The site on this target asks a binder to do two unlike things at once. A helix presents the positive charges of R50, K56 and K57 beside the greasy L53 and the aromatic Y54, while a neighbouring stretch offers V81, T82, G83, F84, T86 and F87, mostly oily with a few polar groups and exposed backbone between them. A binder therefore has to answer positive charge and bury hydrophobic surface within the same small area, and a side chain that serves one need can easily spoil the other.

The target is an anti-sigma factor antagonist from an unclassified Prevotella, a member of a protein family that helps control transcription by binding anti-sigma factors. Every structure and every binding effect described here comes from computation, and none has been measured.

Target sequence: MDFEVYQIGEQLDSFNSQEVQDGIKAIMDKGSNVVIDMTACDYISSTGLRVLLYSKKVTAAKGLNLYLVGVRDKVKDVMEVTGFNTFFESFSTMEECMEKVKE

The starting binder is a nanobody, numbered sequentially along the chain shown, which reaches the site with its three variable loops, CDR1, CDR2 and CDR3.

Starting binder sequence: EVQLVESGGGLVRAGGSLRLSCAASLRSPNAEFYSIGWFRQDPGKEREFVAAILLILDATSYPDSVKGRFTISKDNARNAVYLQMNNLKPEDTAVYYCAVADGAARLIEFYQYWGQGTQVTVSS

The two are predicted to dock like this:
């Protein structure tokens, strides 16, 4: 089963949460695994975290995988403090993610 | 709106078992994103994280001190969360609190709603 990458911009919050959720849904509707590229993202709100949780629920229900790439700095801190990081397979770089997905 | 009522506490001998219940009324459109957790507290000490379940994923979390002995679960039909406590030790004696946080959280400061607490006493 193939994967597709969805890239998050500078932030994931209430202003773009619906657009992000729709973009991820489009990937899942094709039956593709999802890679969320957060390399450019330096802010995430509670609404943004909910988008990621919802995406994890839906991918699991569809037998698809969801991966995070490039979670860093303040976003990494938020996810670690909340325990959020324990629910996702996360990679520092896209290269590491692609090596894991190919296995 | 969140309402929490704990029950099931009591006196038990070391090595015994006890099941705590948390009746949880979560009247929020965002309720699936909440975690329900258990904390415990000895007099004069800080509350200690014991277990949590993140409702949207059914994902459970435990500290090493109780892992393998305690199990958190939910019963959607009864709007309840349970803490099954096995192989109890005197060190497990505490007041146990049910609590709710928005999101996945092991840290007490993220828990906004708290029950009244239920006493668990483990005799040697």
């Amino acid at each position: 089963m193939d994967f597709e990458v969805y890239q998050i911009g500078e932030q994931l919050d209430s202003f773009n949460s619906q657009e992000v959720q729709d973009g991820i849904k489009a990937i899942m509707d094709k039956g593709s695994n999802v890679v969320i590229d957060m390399t450019a993202c330096d802010y995430i709100s509670s609404t943004g975290l909910r988008v990621l949780l919802y995406s994890k629920k839906v991918t699991a229900a569809k037998g698809l995988n969801l991966y995070l790439v490039g979670v860093r700095d303040k976003v990494k801190d938020v996810m670690e403090v909340t325990g959020f990081n324990t629910f996702f397979e996360s990679f520092s770089t896209m290269e590491e993610c692609m090596e894991k997905v190919k296995e | 709106e969140v309402q929490l009522v704990e029950s099931g506490g009591g006196l038990v001998r070391a090595g015994g078992s006890l099941r705590l219940s948390c009746a949880a009324s979560l009247r929020s459109p965002n309720a699936e994103f909440y975690s329900i957790g258990w904390f415990r507290q000895d007099p004069g000490k800080e509350r200690e994280f014991v277990a949590a379940i993140l409702l949207i994923l059914d994902a459970t979390s435990y500290p090493d001190s109780v892992k393998g002995r305690f199990t958190i679960s939910k019963d959607n039909a009864r709007n309840a969360v349970y803490l099954q406590m096995n192989n109890l030790k005197p060190e497990d004696t505490a007041v146990y609190y049910c609590a709710v946080a928005d999101g996945a959280a092991r840290l007490i400061e993220f828990y906004q709603y708290w029950g009244q607490g239920t006493q668990v006493t483990v005799s040697s």

In the starting model, binder residues N30, E32 and F33 of CDR1 meet the charged helix. L54, I56, L57 and A59 of CDR2 cover L53, Y54, K56, K57 and F87 of the target. In CDR3, D102 forms a salt bridge with target R50, A104 rests against F84 and F87, A105 makes a backbone hydrogen bond with T82, and F110 lies on V81. Each trial below is compared with the baseline, meaning the best design so far.

Trial 1 combines N30D and F33Y in CDR1 with A105G in CDR3. In the starting design, N30 hydrogen-bonds to target R50, F33 lies against R50 and L53, and A105 bonds to T82 through its backbone. The triple variant is a better predicted binder and becomes the baseline. D30 now forms a salt bridge with R50, Y33 extends its contact to Y54, G105 keeps the backbone bond, and F110 also reaches T82. An acid facing R50 is a plausible source of the gain, but the three changes arrive together and none can be credited alone.

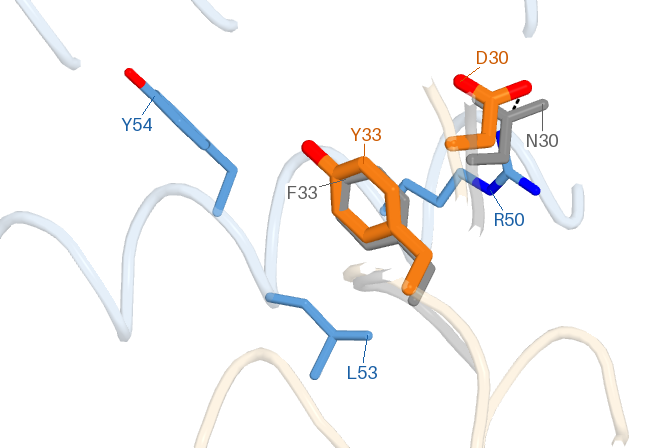
Close-up of N30D and F33Y with target residues R50, L53 and Y54; the old side chains are gray, the new ones orange and the target's residues blue. Throughout, dashed lines are the polar contacts of just the one model drawn; only those that persist from model to model count as bonds in the text.

Trial 2 makes one change, L107F, in CDR3. L107 of the baseline only grazes target V81, so the change offers a larger, aromatic side chain to an oily neighbour. It is predicted to be severely harmful, and the baseline stands. F107 does settle against V81, so the loss is not explained by a missing contact; the ring's extra bulk may cost more elsewhere than it earns here.

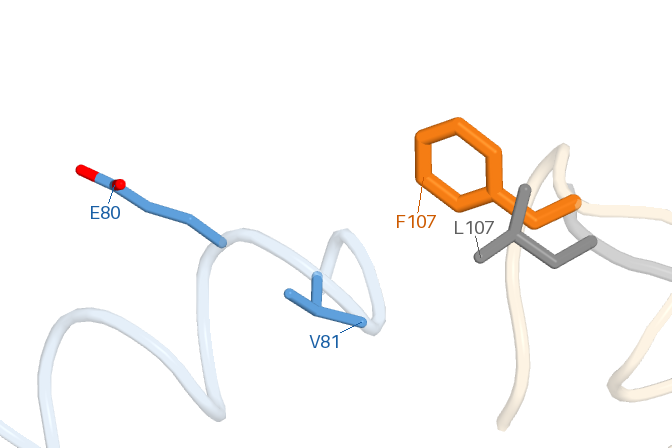
Close-up of L107F beside target residues E80 and V81.

Trial 3 joins E32D and Y33N in CDR1 to G103Q in CDR3. E32 holds a salt bridge with target K57, Y33 covers R50, L53 and Y54, and G103 has no lasting contact with the target. The variant is expected to be a far weaker binder and is not kept. The model no longer places it reliably at the site, so its new contacts cannot be read. Replacing an aromatic ring with a small polar group probably hurts, though the changes are not separated.

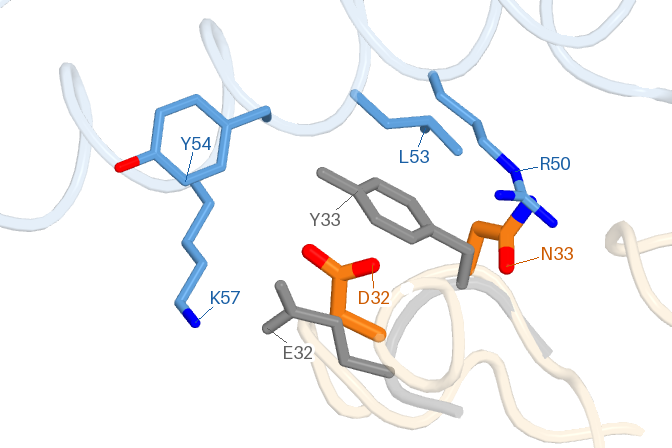
Close-up of E32D and Y33N, with the variant laid onto the earlier design's pose, near target residues R50, L53, Y54 and K57.

Trial 4 brings together Y33W in CDR1 and G103R and F110K in CDR3. Y33 sits over target R50, L53 and Y54, G103 is free of steady contact, and F110 lies against V81 and T82. This is a much poorer predicted binder, and the baseline is unchanged. Again the modelled placement is too uncertain to yield contacts. Two added positive charges facing a target surface that already carries several are one likely problem, but the larger ring at 33 could be another.

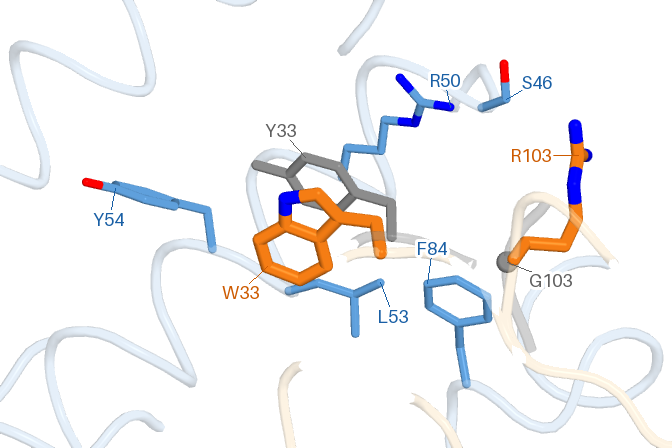
Close-up of Y33W and G103R, with the variant laid onto the earlier design's pose, near target residues S46, R50, L53, Y54 and F84.

Trial 5 applies D30F and Y33F in CDR1 with A104S in CDR3. D30 forms the salt bridge with target R50, Y33 contacts R50, L53 and Y54, and A104 nestles against F84 and F87. The combination is predicted to be strongly harmful and is dropped. No dependable pose emerges. D30F removes the charge that pairs with R50, which may contribute, but this trial cannot apportion the damage.

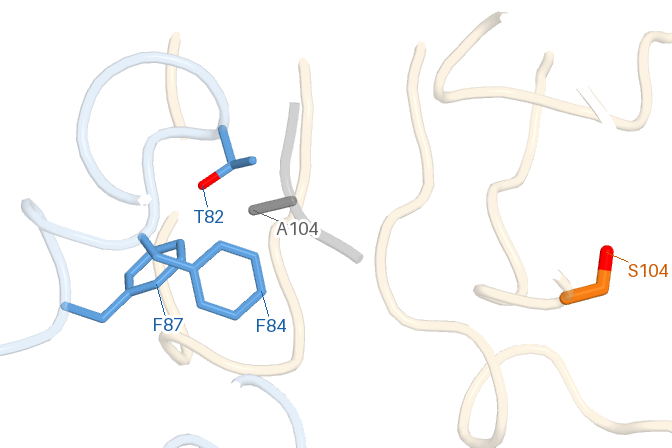
Close-up of A104S, with the variant laid onto the earlier design's pose, near target residues T82, F84 and F87.

Trial 6 pairs E32D in CDR1 with L54M in CDR2 and A104S in CDR3. E32 bridges to target K57, L54 covers L53 and F87, and A104 touches F84 and F87. The variant is expected to be a weaker binder, by a plain rather than a drastic margin, and the baseline holds. D32 loses its steady contact with the target, while M54 keeps both of its neighbours. S104 gains a hydrogen bond to the backbone of T82 and touches G83 and F84, but no longer F87, and I56 loses L53. The shorter acid at 32 may fall short of K57, although its share of the loss is unresolved.

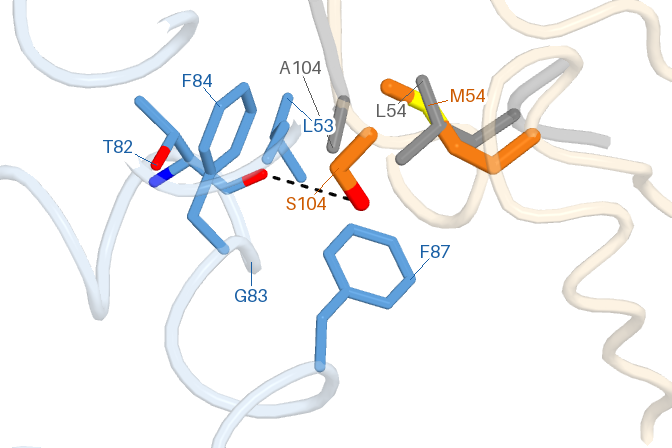
Close-up of L54M and A104S with target residues L53, T82, G83, F84 and F87.

Trial 7 tests Y33F alone in CDR1, removing only the hydroxyl from a ring that touches target R50, L53 and Y54. The change is predicted to be harmless, with no clear gain or loss, and the baseline keeps Y33. F33 still covers R50 and L53 but gives up Y54. The aromatic ring seems to matter more than the hydroxyl. This also makes F33Y an unlikely main source of the gain in trial 1, and Y33F an unlikely cause of the failure in trial 5.

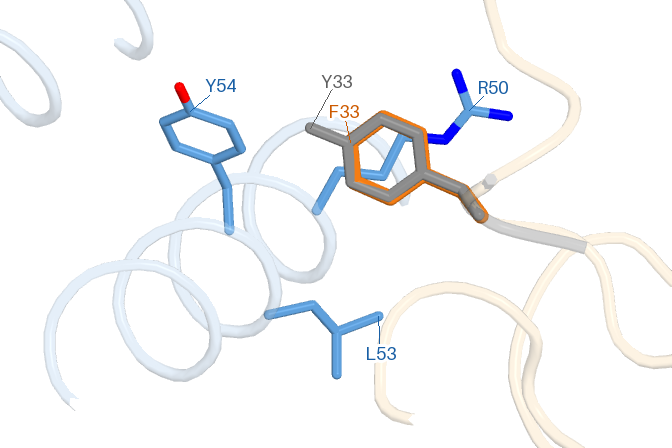
Close-up of Y33F with target residues R50, L53 and Y54.

Trial 8 makes the single change I56V in CDR2. I56 lies against target L53 and the side chain of K57, and valine is the same kind of branched, oily residue with one carbon fewer. The variant is a far poorer predicted binder, so I56 stays. The model finds no trustworthy placement for it. Lost reach toward L53 and K57 is a reasonable guess, but so large a penalty for so small a change is not fully explained.

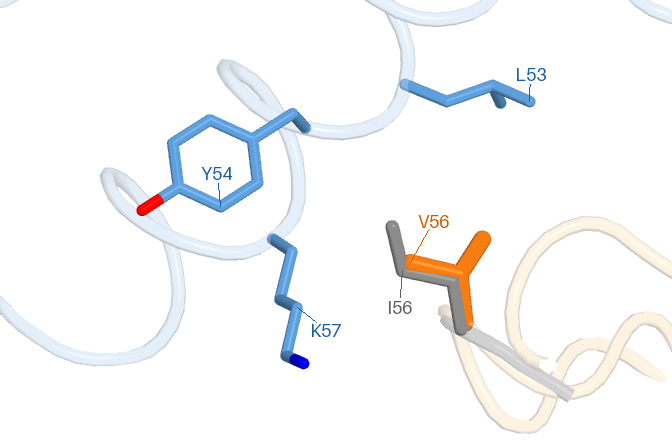
Close-up of I56V with target residues L53, Y54 and K57.

Trial 9 combines Y33I in CDR1 with L54P and A59L in CDR2. Y33 covers target R50, L53 and Y54, L54 touches L53 and F87, and A59 rests on F87. Together the changes are predicted to be severely harmful, and the baseline remains. The resulting pose is too doubtful to interpret. Proline restricts the backbone and could disturb CDR2, but the loss of the ring at 33 is an equally open explanation.

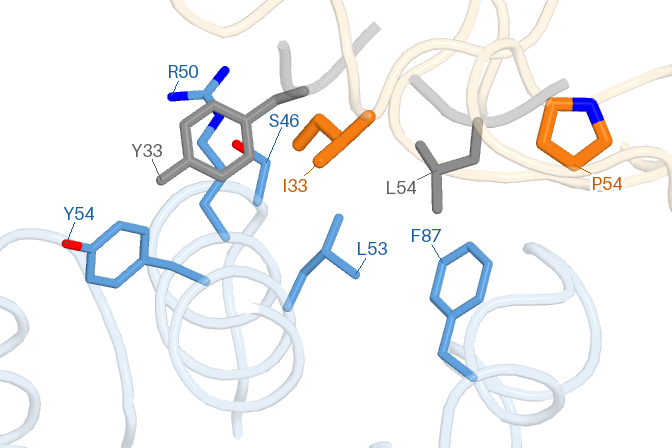
Close-up of Y33I and L54P with target residues S46, R50, L53, Y54 and F87.

Trial 10 returns to CDR1 with Y33D alone. The ring that spans target R50, L53 and Y54 gives way to a short acid, which might in principle pair with R50. It is expected to be a much weaker binder and is not carried forward. No reliable contacts can be assigned. A possible attraction to R50 evidently does not compensate in the prediction, probably because a charged group is a poor substitute for a ring beside L53.

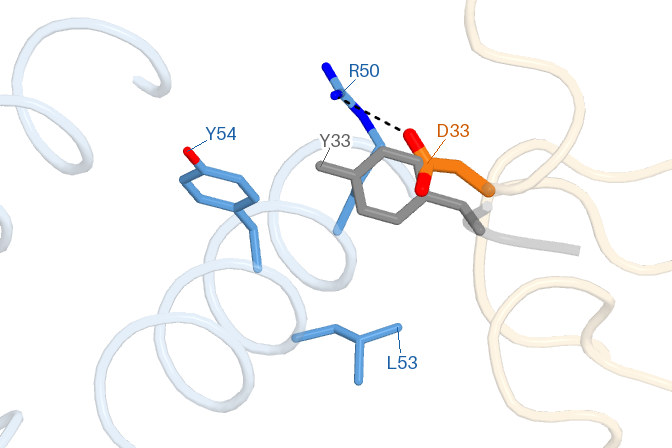
Close-up of Y33D with target residues R50, L53 and Y54.

Trial 11 introduces D30Q and Y33Q in CDR1 with A59E in CDR2. D30 forms the salt bridge with target R50, Y33 covers R50, L53 and Y54, and A59 sits on F87. The trio is a far poorer predicted binder, and the baseline is retained. Its placement at the site is not dependable. The variant gives up a charge, an aromatic ring and a small oily contact at once; any of these could weaken it, and the trial does not say which matters most.

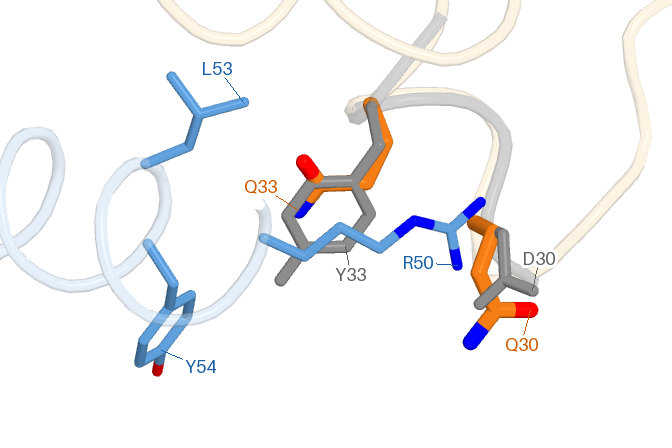
Close-up of D30Q and Y33Q, with the variant laid onto the earlier design's pose, near target residues R50, L53 and Y54.

Trial 12 trims the same CDR1 ring with Y33A, leaving a small, uncharged side chain opposite target R50, L53 and Y54. The change is predicted to be strongly harmful, and Y33 stays. The model offers no confident set of new contacts. With no charge introduced, the simplest inference is that alanine is too small to cover the surface the ring covers.

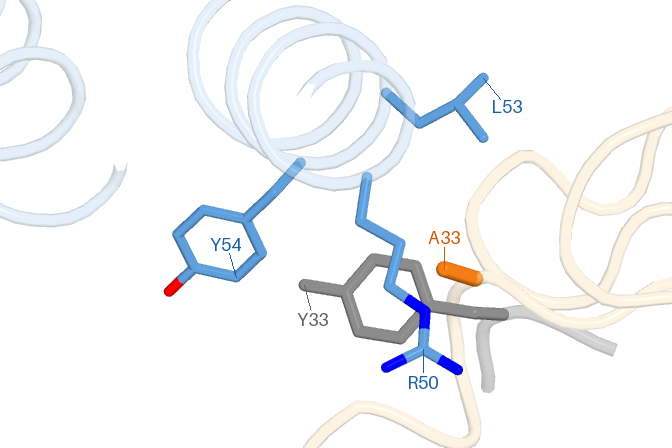
Close-up of Y33A with target residues R50, L53 and Y54.

Trial 13 goes the other way with Y33W, alone this time, putting a larger aromatic group where Y33 meets target R50, L53 and Y54. It too is expected to be a far weaker binder, and the baseline does not move. The pose is again unreliable. Since phenylalanine is tolerated here, tryptophan's size is the likelier difficulty, not its aromatic character. The change is also enough by itself to account for a failure like that of trial 4.

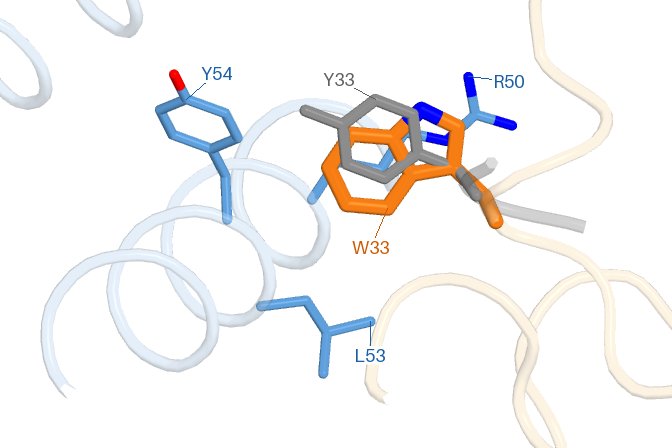
Close-up of Y33W with target residues R50, L53 and Y54.

Trial 14 makes D30R in CDR1, reversing the charge of the residue that forms a salt bridge with target R50. The variant is a much poorer predicted binder, and D30 is kept. No confident arrangement replaces the old one. Two positive side chains facing each other should repel, which gives a straightforward likely reason.

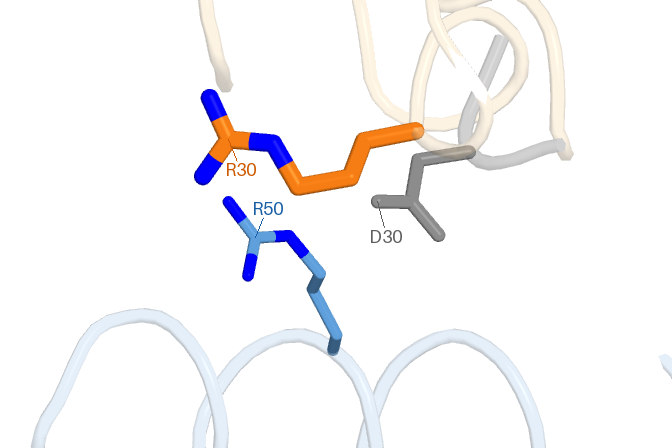
Close-up of D30R with target residue R50.

Trial 15 changes F110E in CDR3, replacing an aromatic ring that lies on target V81 and T82 with an acid. The change is predicted to be helpful, and the new design becomes the baseline. E110 keeps only a faint touch on T82, so the contacts do not explain the improvement. One tentative reading is that a charged side chain is more at ease than an exposed ring at a partly polar edge of the interface.

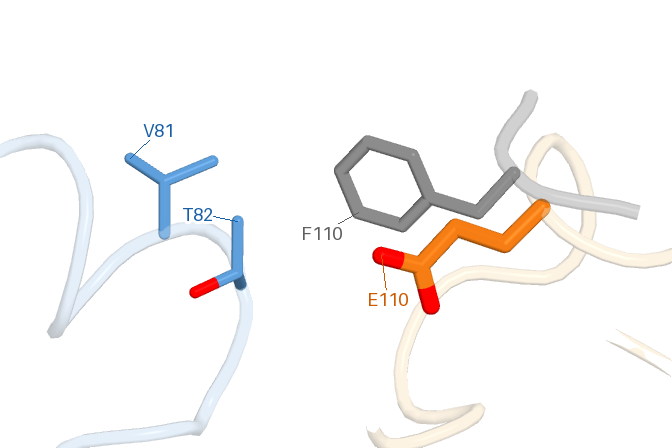
Close-up of F110E with target residues V81 and T82.

Trial 16 places an acid elsewhere in CDR3 with L107D. In the new baseline, L107 rests against target V81. The variant is expected to be a weaker binder, plainly though not drastically, and L107 remains. D107 makes no lasting contact with the target. A charged group is probably a poor partner for the oily V81.

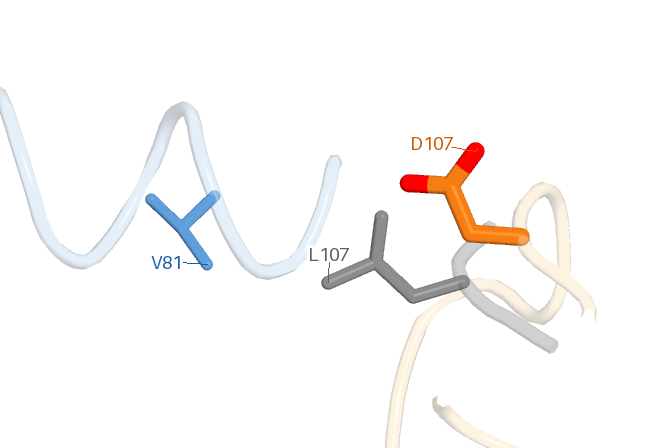
Close-up of L107D with target residue V81.

Trial 17 shortens a CDR2 residue with L54V. L54 bridges target L53 and F87. The change is predicted to be severely harmful and is set aside. V54 still meets F87 but loses L53; A104 gains contact with G83, while L107 comes away from V81. The smaller side chain probably cannot fill the space between L53 and F87 as leucine does.

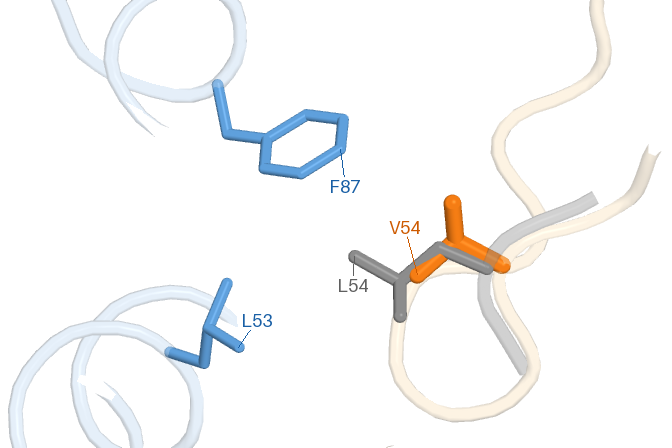
Close-up of L54V with target residues L53 and F87.

Trial 18 enlarges a CDR3 residue with A104Y, giving a ring to a position where alanine sits against target F84 and F87. It is a far poorer predicted binder, and the baseline stands. Y104 actually touches more of the target, adding T82 and G83 to F84 and F87, but L107 loses V81. The bulk of the ring may push neighbouring parts of the interface out of place.

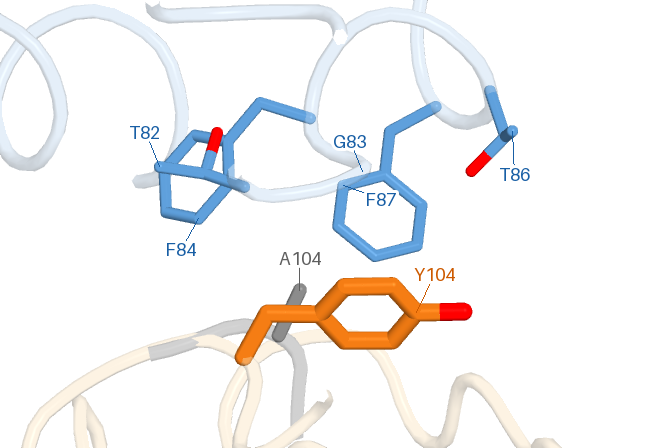
Close-up of A104Y with target residues T82, G83, F84, T86 and F87.

Trial 19 combines Y33D in CDR1, L57Q in CDR2 and L107V in CDR3. Y33 covers target R50 and L53, L57 lies along K56, K57 and F87, and L107 meets V81. The variant is expected to be a far weaker binder and is not adopted. It has no dependable pose. Y33D is already strongly unfavourable alone in trial 10, so it may dominate here, leaving L57Q and L107V unjudged.

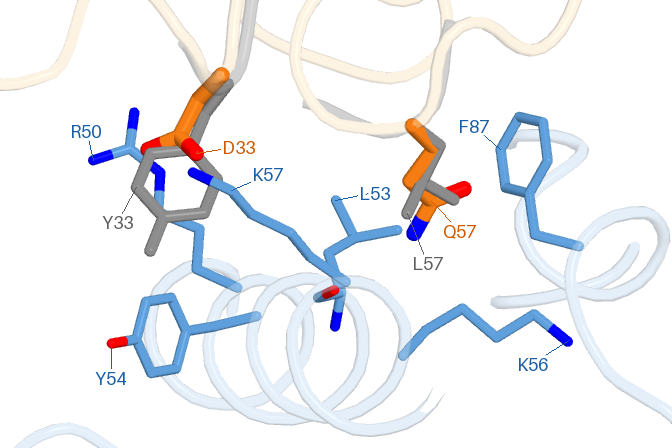
Close-up of Y33D and L57Q, with the variant laid onto the earlier design's pose, near target residues R50, L53, Y54, K56, K57 and F87.

The best design overall is the one reached in trial 15, carrying N30D/F33Y/A105G/F110E. It is a far better predicted binder than the starting design, though its modelled interface is only moderately certain.

Final binder sequence: EVQLVESGGGLVRAGGSLRLSCAASLRSPDAEYYSIGWFRQDPGKEREFVAAILLILDATSYPDSVKGRFTISKDNARNAVYLQMNNLKPEDTAVYYCAVADGAGRLIEEYQYWGQGTQVTVSS

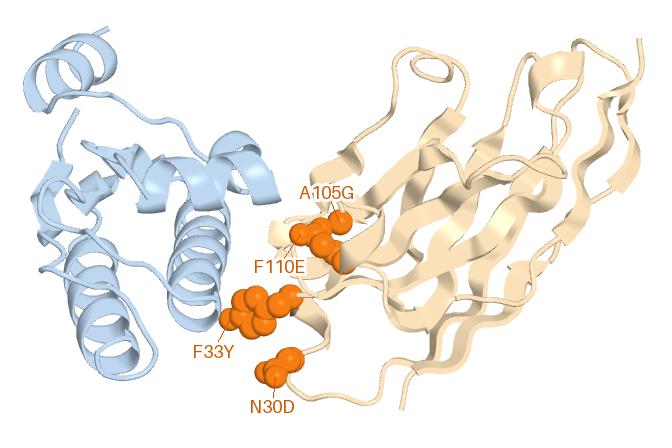
The whole final complex, with the target pale blue, the binder pale orange and the side chains that differ from the start shown as orange spheres.

What this target wants, as far as the predictions show, is acid opposite its basic helix and closely sized hydrophobic groups around it. At binder position 30 they favor aspartate, which pairs with R50; arginine is strongly disfavored. E32 pairs with K57 and D102 with R50, so keeping both is sensible, although E32D is tried only alongside other changes and D102 is never varied. Position 33 wants a ring of moderate size over R50 and L53: tyrosine and phenylalanine are about equal, while tryptophan, alanine and aspartate all fare far worse.

In CDR2, the predictions favor leucine at 54, against L53 and F87, and isoleucine at 56, against L53, Y54 and K57. Valine is costly at either position, so even slight trimming is a risk. L57 and A59 also contribute oily contacts, but their replacements appear only in combinations, so their individual needs remain open.

In CDR3, position 104 favors a small residue beside F84 and F87. Tyrosine is strongly disfavored even though it adds contacts, and serine remains unresolved because it never appears alone. Position 105 supplies a backbone hydrogen bond to T82, which glycine preserves. R106 hydrogen-bonds to T86 in the final model but is untested. Position 107 favors leucine against V81, with phenylalanine much worse and aspartate plainly worse. At 110, glutamate is favored over phenylalanine, for reasons the contacts leave unclear.

The things to avoid are positive charge facing R50, polar or undersized replacements for the ring at 33, and extra bulk at 33, 104 or 107. More contact is not a safe guide by itself: L107F and A104Y both touch the target more and are predicted to bind much less well.